Side-chain substitutions in a minibinder for a YqcC family protein

The target, a YqcC family protein from Succinimonas (possibly one domain of it): MSSFKELETILSEMENELKNLGLWDVPEPATEAFKSESPFYLDTMSFNEWLHYVLIRRLRDVIAASGKLPGKVRIFPYAYEYYNEDRSRYMGLLRSIHRLDSFFERTAAAS

The starting binder, 89 residues long: NNEDKEFEISEEVIKRAIEIGIEVLEKWLASGQKKKVKKLLKRMRPFVFAKFGPKVADFVKKVAKADKSEELKKKVKELIKLLKKLLKQ

The site spans the target's loop around Pro39, Phe40 and Leu42, a pocket lined by Trp50, Leu55, Arg58, Pro70 and Val73, and a helical face bearing Tyr78, Glu81 and Tyr82. Binder Phe7 sits in the pocket, while the binder's third helix lies against the loop and helical face. All structures and binding outcomes here are computed, and none has been measured. Each design makes substitutions in the reference, the best binder so far, which is initially the starting sequence.

1. Does lysine 35 to proline hurt the binder's binding? No, predicted binding is essentially unchanged. Neither residue makes steady contact with the target from this spot in the third helix. Proline often disrupts helices, but shows no clear cost here. The reference stays.

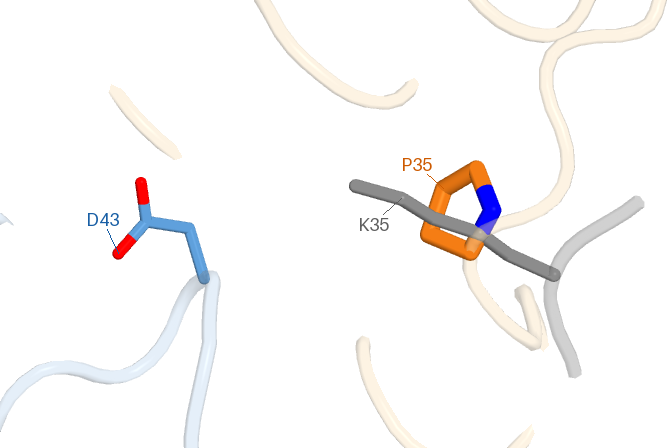
Lysine 35 to proline near target Asp43, with the old side chain in gray, the new in orange and target residues in blue. Each close-up shows one of several predicted models, with close polar atoms joined by dashes; only those that persist from model to model count as bonds in the text.

2. Does glutamate 8 to alanine leave affinity intact? Yes, predicted affinity holds, and the reference stays. This loop position loses its salt bridge to target Lys72 but still rests against it. Binder Glu6 also loses its bridge to target Arg58, while Phe7 gains a backbone hydrogen bond to target Lys72. Both bridges seem dispensable.

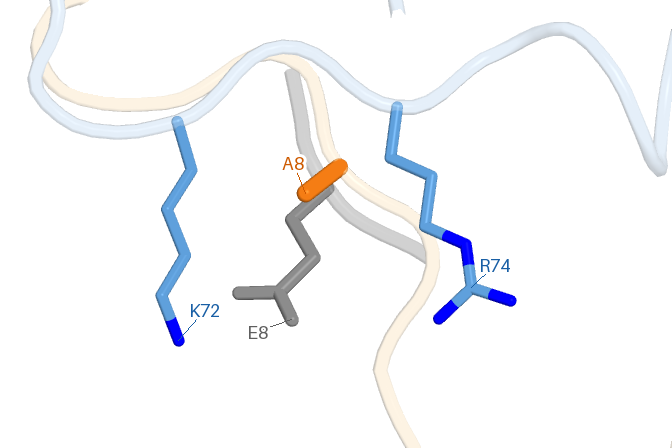
Glutamate 8 to alanine, with target Lys72 and Arg74.

3. Is arginine 43 to isoleucine harmful or helpful? Very harmful, the prediction says, so it is dropped. From the third helix, arginine hydrogen-bonds to the backbone of target Leu42 and Met45 and lies against both and Ser46. Isoleucine keeps only the Leu42 packing and a backbone bond to target Tyr78. It probably fails because a short hydrocarbon side chain cannot donate hydrogen bonds to the loop.

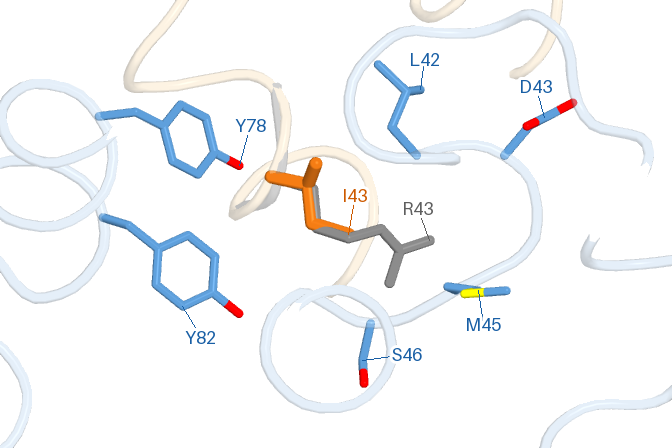
Arginine 43 to isoleucine, with target Leu42, Met45, Ser46 and Tyr78.

4. Compare the alanine 17 to tyrosine design with the reference: which is expected to bind more tightly? The reference, by far. Alanine, in the second helix, sits against target Pro39. Tyrosine also reaches target Leu42, but binder Arg43 loses its packing on target Met45, and Glu6 its salt bridge. The ring may crowd a close fit.

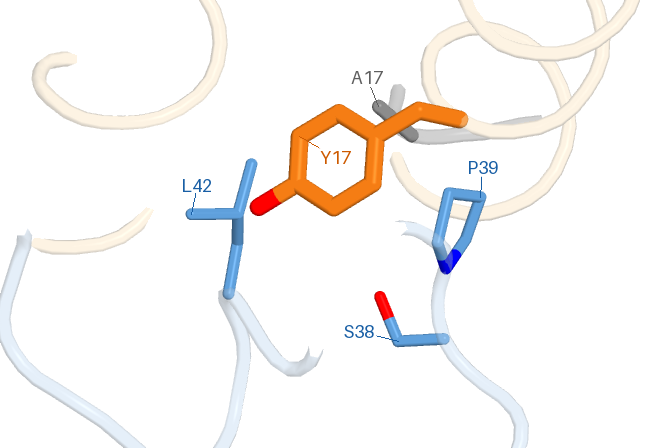
Alanine 17 to tyrosine, with target Ser38, Pro39 and Leu42.

5. Does proline 46 to tyrosine hurt binding? Yes, predicted binding weakens, and the reference stays. Proline, in the third helix, nestles against target Tyr78, Glu81 and Tyr82. Tyrosine trades Tyr82 for target Pro77, and binder Phe49 loses touch with target Glu81. The compact ring seems to suit this surface better.

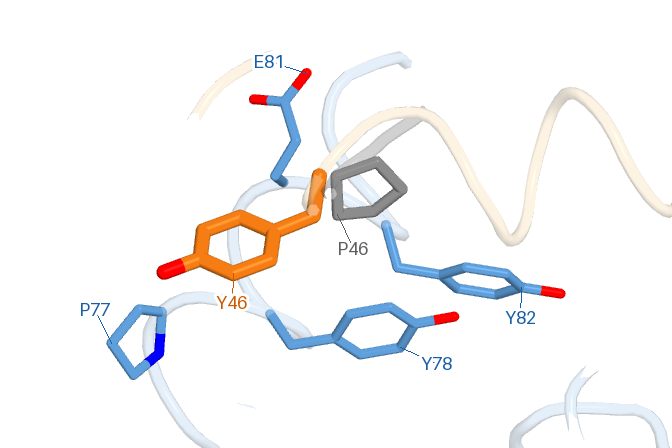
Proline 46 to tyrosine, with target Pro77, Tyr78, Glu81 and Tyr82.

6. Do glutamate 3 to alanine, glutamate 6 to alanine, glutamate 8 to isoleucine and arginine 45 to asparagine together leave affinity intact? No, predicted affinity drops, and the set is discarded. Position 3 gives up only a faint contact, but positions 6, 8 and 45 lose salt bridges to target Arg58, Lys72 and Glu81, respectively. Design 2 tolerates losing the first two, making Arg45 a suspect, though its effect is not isolated.

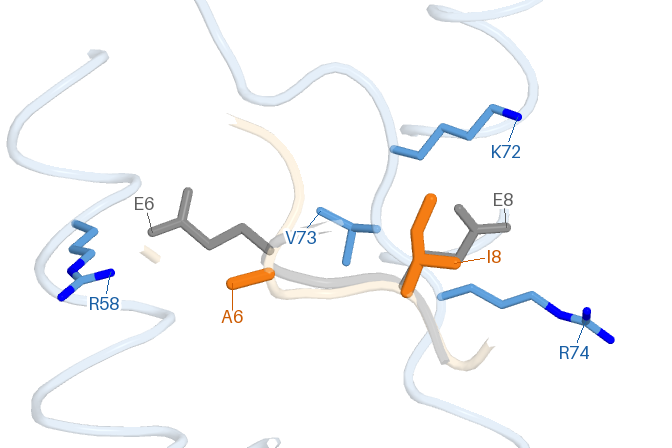
Glutamate 8 to isoleucine and glutamate 6 to alanine, with target Arg58 and Lys72.

7. Is combining glutamate 6 to methionine, glutamate 8 to leucine, arginine 45 to alanine and phenylalanine 47 to tyrosine harmful or helpful? Severely harmful in the prediction, which yields no reliable complex, so the reference stays. The same three salt bridges become impossible, and a hydroxyl is added to a ring that normally lies among target Phe40, Leu42 and Tyr78. That oily setting may disfavor it, but no single substitution can be blamed.

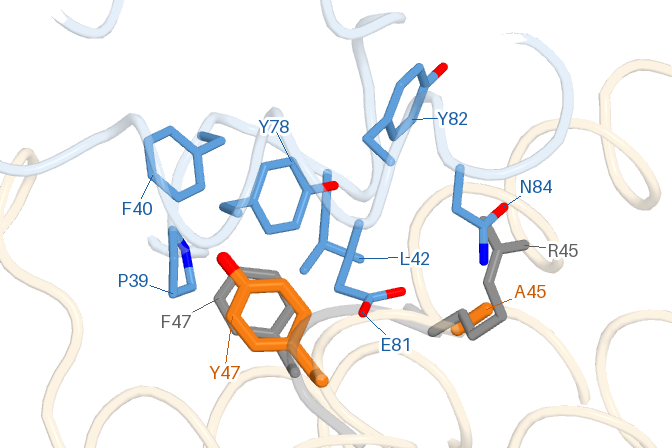
Phenylalanine 47 to tyrosine and arginine 45 to alanine, with target Phe40, Leu42, Tyr78 and Glu81.

8. Which binds more tightly, the glutamate 3 to glutamine design or the reference? Neither; they are predicted to be equivalent, and the reference stays. Glutamate, in the first helix, only grazes target Gly71 and Lys72, and glutamine makes no lasting contact. The charge seems unimportant.

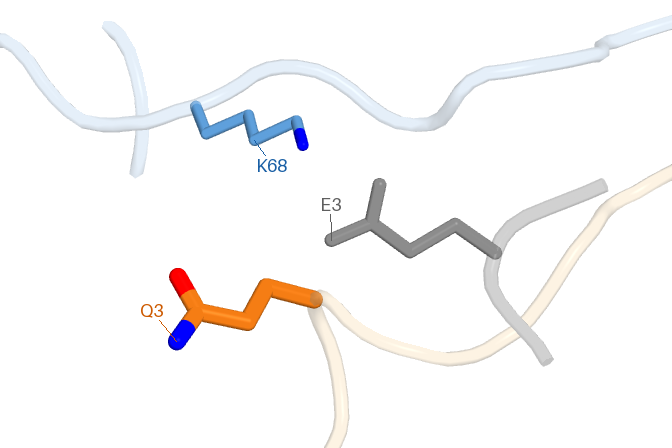
Glutamate 3 to glutamine near target Lys68, with the old binder laid onto the new pose.

9. Do aspartate 4 to asparagine, glutamate 6 to glutamine, glutamate 8 to glutamine and phenylalanine 49 to leucine hurt binding? Yes, the modelled binding is weaker, and none is kept. Asn4 settles against target Pro70 and Leu49 still meets target Glu81, but the neutral amides at 6 and 8 cannot form salt bridges. Binder Lys65 also loses its bridge to target Glu85. These losses may add up, though their shares are unknown.

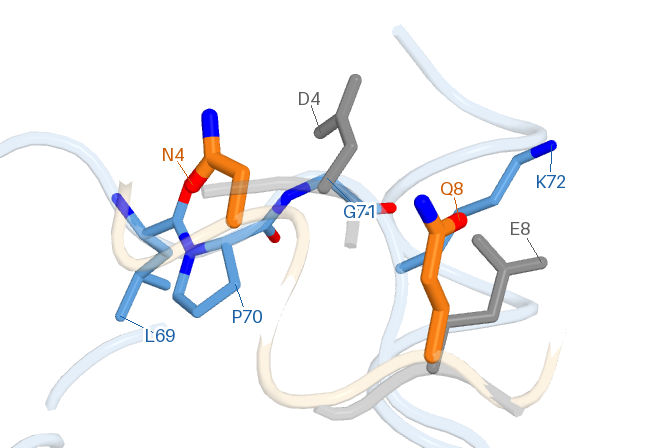
Aspartate 4 to asparagine and glutamate 8 to glutamine, with target Pro70, Gly71 and Lys72 and the old binder laid onto the new pose.

10. Does proline 46 to alanine leave affinity intact? No, computed affinity falls, and proline stays. Alanine still touches target Tyr78 and Glu81 but misses Tyr82. Both a larger and a smaller replacement lose that contact, suggesting that proline's shape fits it to the two target tyrosines.

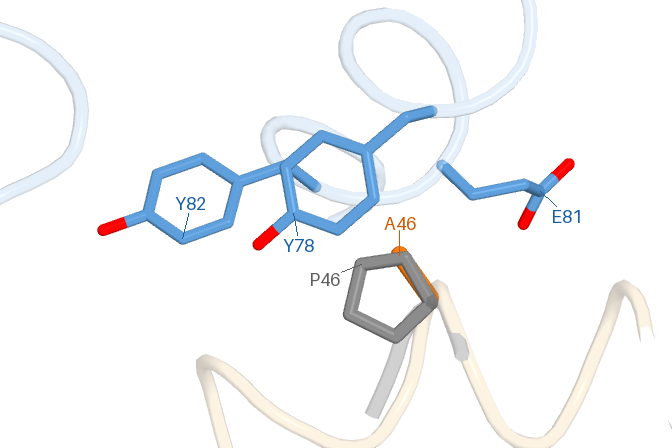
Proline 46 to alanine, with target Tyr78, Glu81 and Tyr82.

11. Is phenylalanine 49 to methionine harmful or helpful? Helpful, by prediction, and this design becomes the reference. Both side chains extend from the third helix onto target Glu81, so the contacts do not explain the gain. Flexible methionine may simply fit more comfortably than a rigid ring.

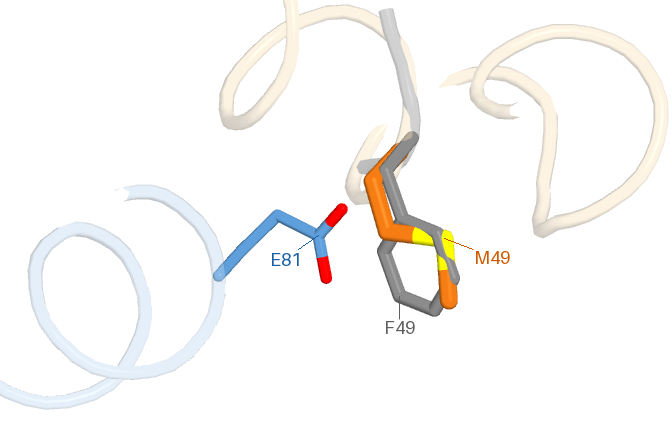
Phenylalanine 49 to methionine, with target Glu81.

12. Compare the tryptophan 28 to phenylalanine design with the new reference: which binds more tightly? Neither, as modelled, so tryptophan stays. It leans on target Asp43 from the second helix, whereas the smaller phenylalanine hardly reaches it. This contact appears to add little.

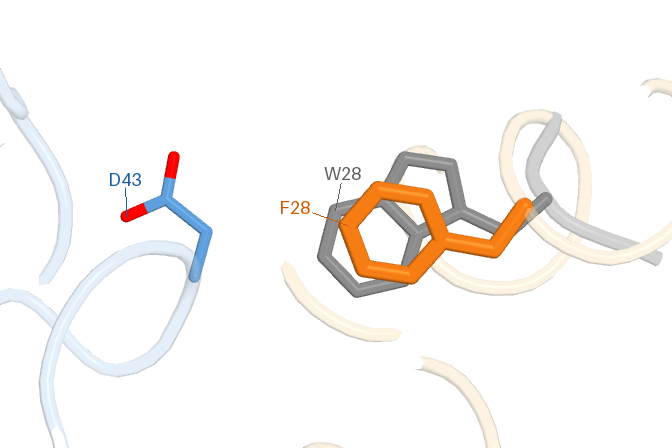
Tryptophan 28 to phenylalanine, with target Asp43.

13. Does aspartate 4 to phenylalanine hurt binding? No, predicted binding barely moves, and the reference stays. Aspartate brushes target Pro70, Gly71 and Lys72, while phenylalanine lies against Pro70. Extra nonpolar contact from this end of the first helix brings no evident reward.

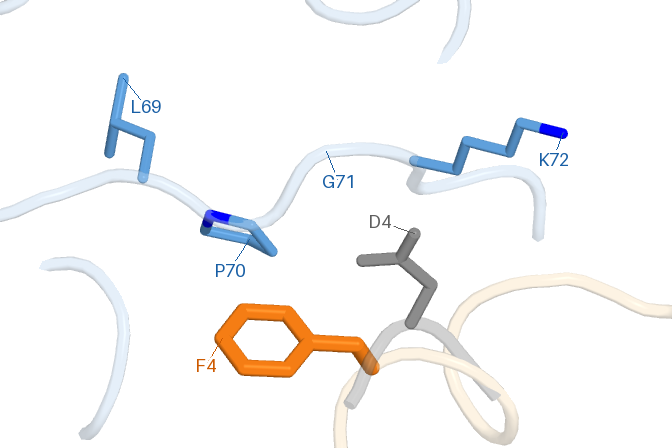
Aspartate 4 to phenylalanine, with target Pro70, Gly71 and Lys72.

14. Does affinity survive aspartate 4 to glutamate, isoleucine 20 to threonine, leucine 40 to valine and lysine 42 to threonine? No, it is predicted to drop, and the set is discarded. Glu4 makes no steady contact. Thr20 keeps target Ser38 and adds Asp43, Thr42 keeps target Tyr82, and Val40 only skims target Leu42. Binder Arg45 loses hydrogen bonds to target Tyr82 and Asn84. Shorter side chains may loosen the fit, but the cause is unresolved.

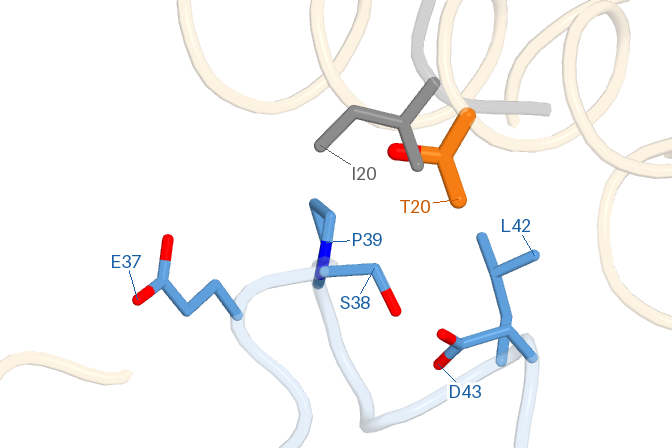
Isoleucine 20 to threonine, with target Ser38, Pro39 and Asp43.

15. Is isoleucine 9 to leucine harmful or helpful? Helpful, the calculation suggests, and this becomes the reference. Leucine keeps this loop position against target Phe40 and Tyr78 and adds a backbone-to-backbone hydrogen bond with target Arg74. Moving the side-chain branch farther from the backbone may let the two chains pair more closely.

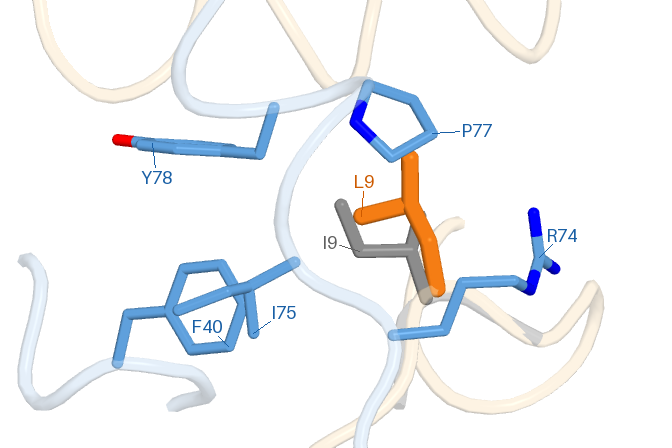
Isoleucine 9 to leucine, with target Phe40, Arg74 and Tyr78.

16. Which is expected to bind more tightly, the leucine 40 to methionine design or the reference? They look equivalent, so leucine stays. Both residues contact target Leu42 from the third helix, and methionine also reaches target Asp43. Either nonpolar side chain seems adequate.

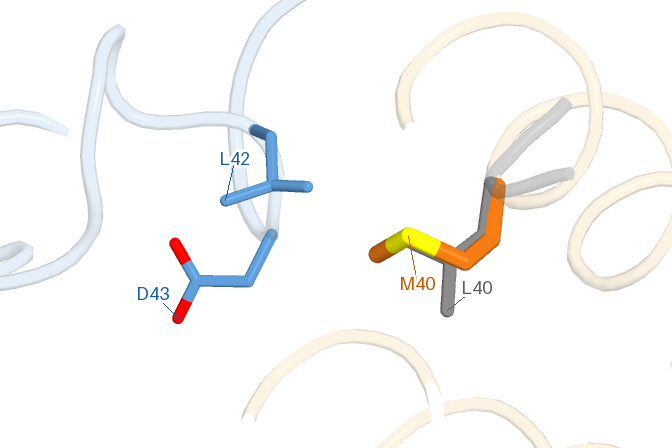
Leucine 40 to methionine, with target Leu42 and Asp43.

17. Do phenylalanine 7 to tryptophan, leucine 9 to threonine, serine 10 to glutamine and arginine 43 to tyrosine hurt binding? Yes, predicted binding suffers badly, no trustworthy complex emerges, and the reference stays. Ser10 has no steady contact to lose. However, tryptophan may overfill the pocket, threonine offers less nonpolar surface to target Phe40 and Tyr78, and tyrosine is unlikely to reproduce arginine's hydrogen bonds. Any of these could contribute.

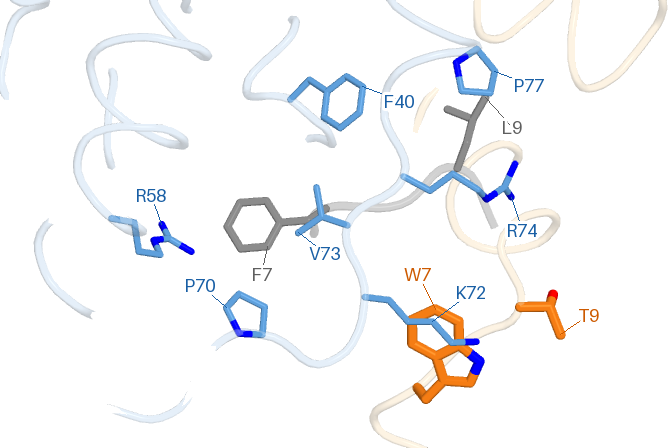
Phenylalanine 7 to tryptophan and leucine 9 to threonine, laid onto the earlier design's pose, with target Phe40, Arg58, Pro70 and Val73.

18. Does glutamate 6 to aspartate leave affinity intact? Yes, computed affinity is about the same, and the reference stays. Glutamate hydrogen-bonds to target Tyr41 and pairs with Arg58. The shorter aspartate instead rests on target Lys72 and bonds to its backbone, which may compensate.

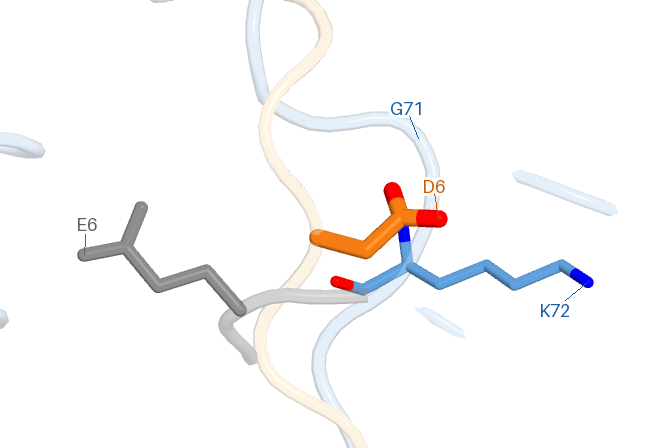
Glutamate 6 to aspartate, with target Gly71 and Lys72 and the old binder laid onto the new pose.

19. Is combining alanine 17 to glycine, isoleucine 22 to valine, alanine 50 to leucine and lysine 61 to glutamine harmful or helpful? Helpful, as predicted, and all four are kept. Gly17 only grazes target Pro39 and Leu42, and position 22 remains out of contact. Leu50 newly reaches target Pro77, as does binder Leu9. In the fourth helix, Gln61 replaces a salt bridge to target Glu85 with hydrogen bonds to Asn84 and Glu85. The added packing and bonds may outweigh two hydrogen bonds lost by binder Arg45, but no substitution earns individual credit.

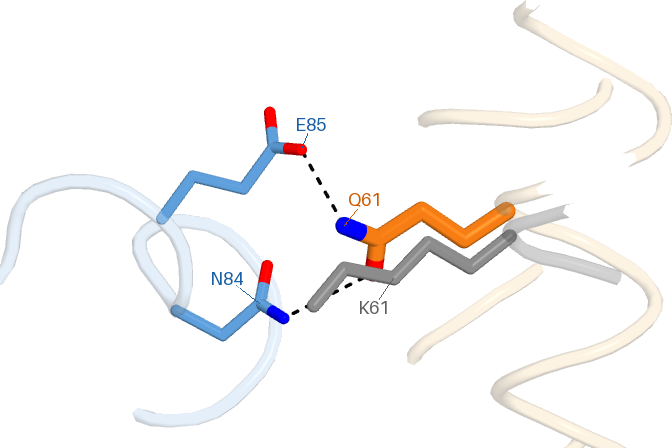
Lysine 61 to glutamine, with target Asn84 and Glu85.

Design 19 is the best overall, predicted to bind far better than the start and with a confidently modelled interface. It carries Leu9, Gly17, Val22, Met49, Leu50 and Gln61.

Its sequence: NNEDKEFELSEEVIKRGIEIGVEVLEKWLASGQKKKVKKLLKRMRPFVMLKFGPKVADFVQKVAKADKSEELKKKVKELIKLLKKLLKQ

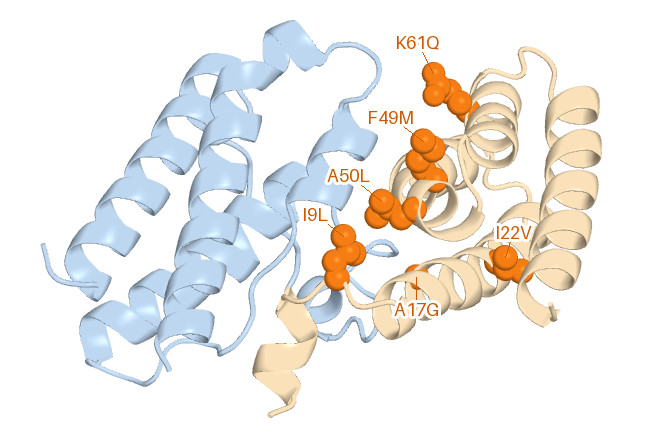
The final complex, with the target pale blue, the binder pale orange and side chains that differ from the start as orange spheres.

The predictions favor a binder with Arg43 donating hydrogen bonds to the backbone of target Leu42 and Met45, and Pro46 fitted against target Tyr78 and Tyr82. They prefer leucine at 9, where the backbone pairs with target Arg74, and methionine at 49, beside target Glu81. Binder Phe7 in the pocket, Phe47 against target Phe40, and Arg45 paired with target Glu81 are sensible to keep, although they change only in combinations. Leu50 on target Pro77 and Gln61 by target Asn84 and Glu85 likewise have only shared support.

Binder positions 3, 4, 6, 8, 28, 35 and 40 each tolerate the single substitution tried. The predictions warn against bulk at 17, where the binder meets target Pro39, against replacing Arg43 or Pro46, and against stripping several interface charges at once.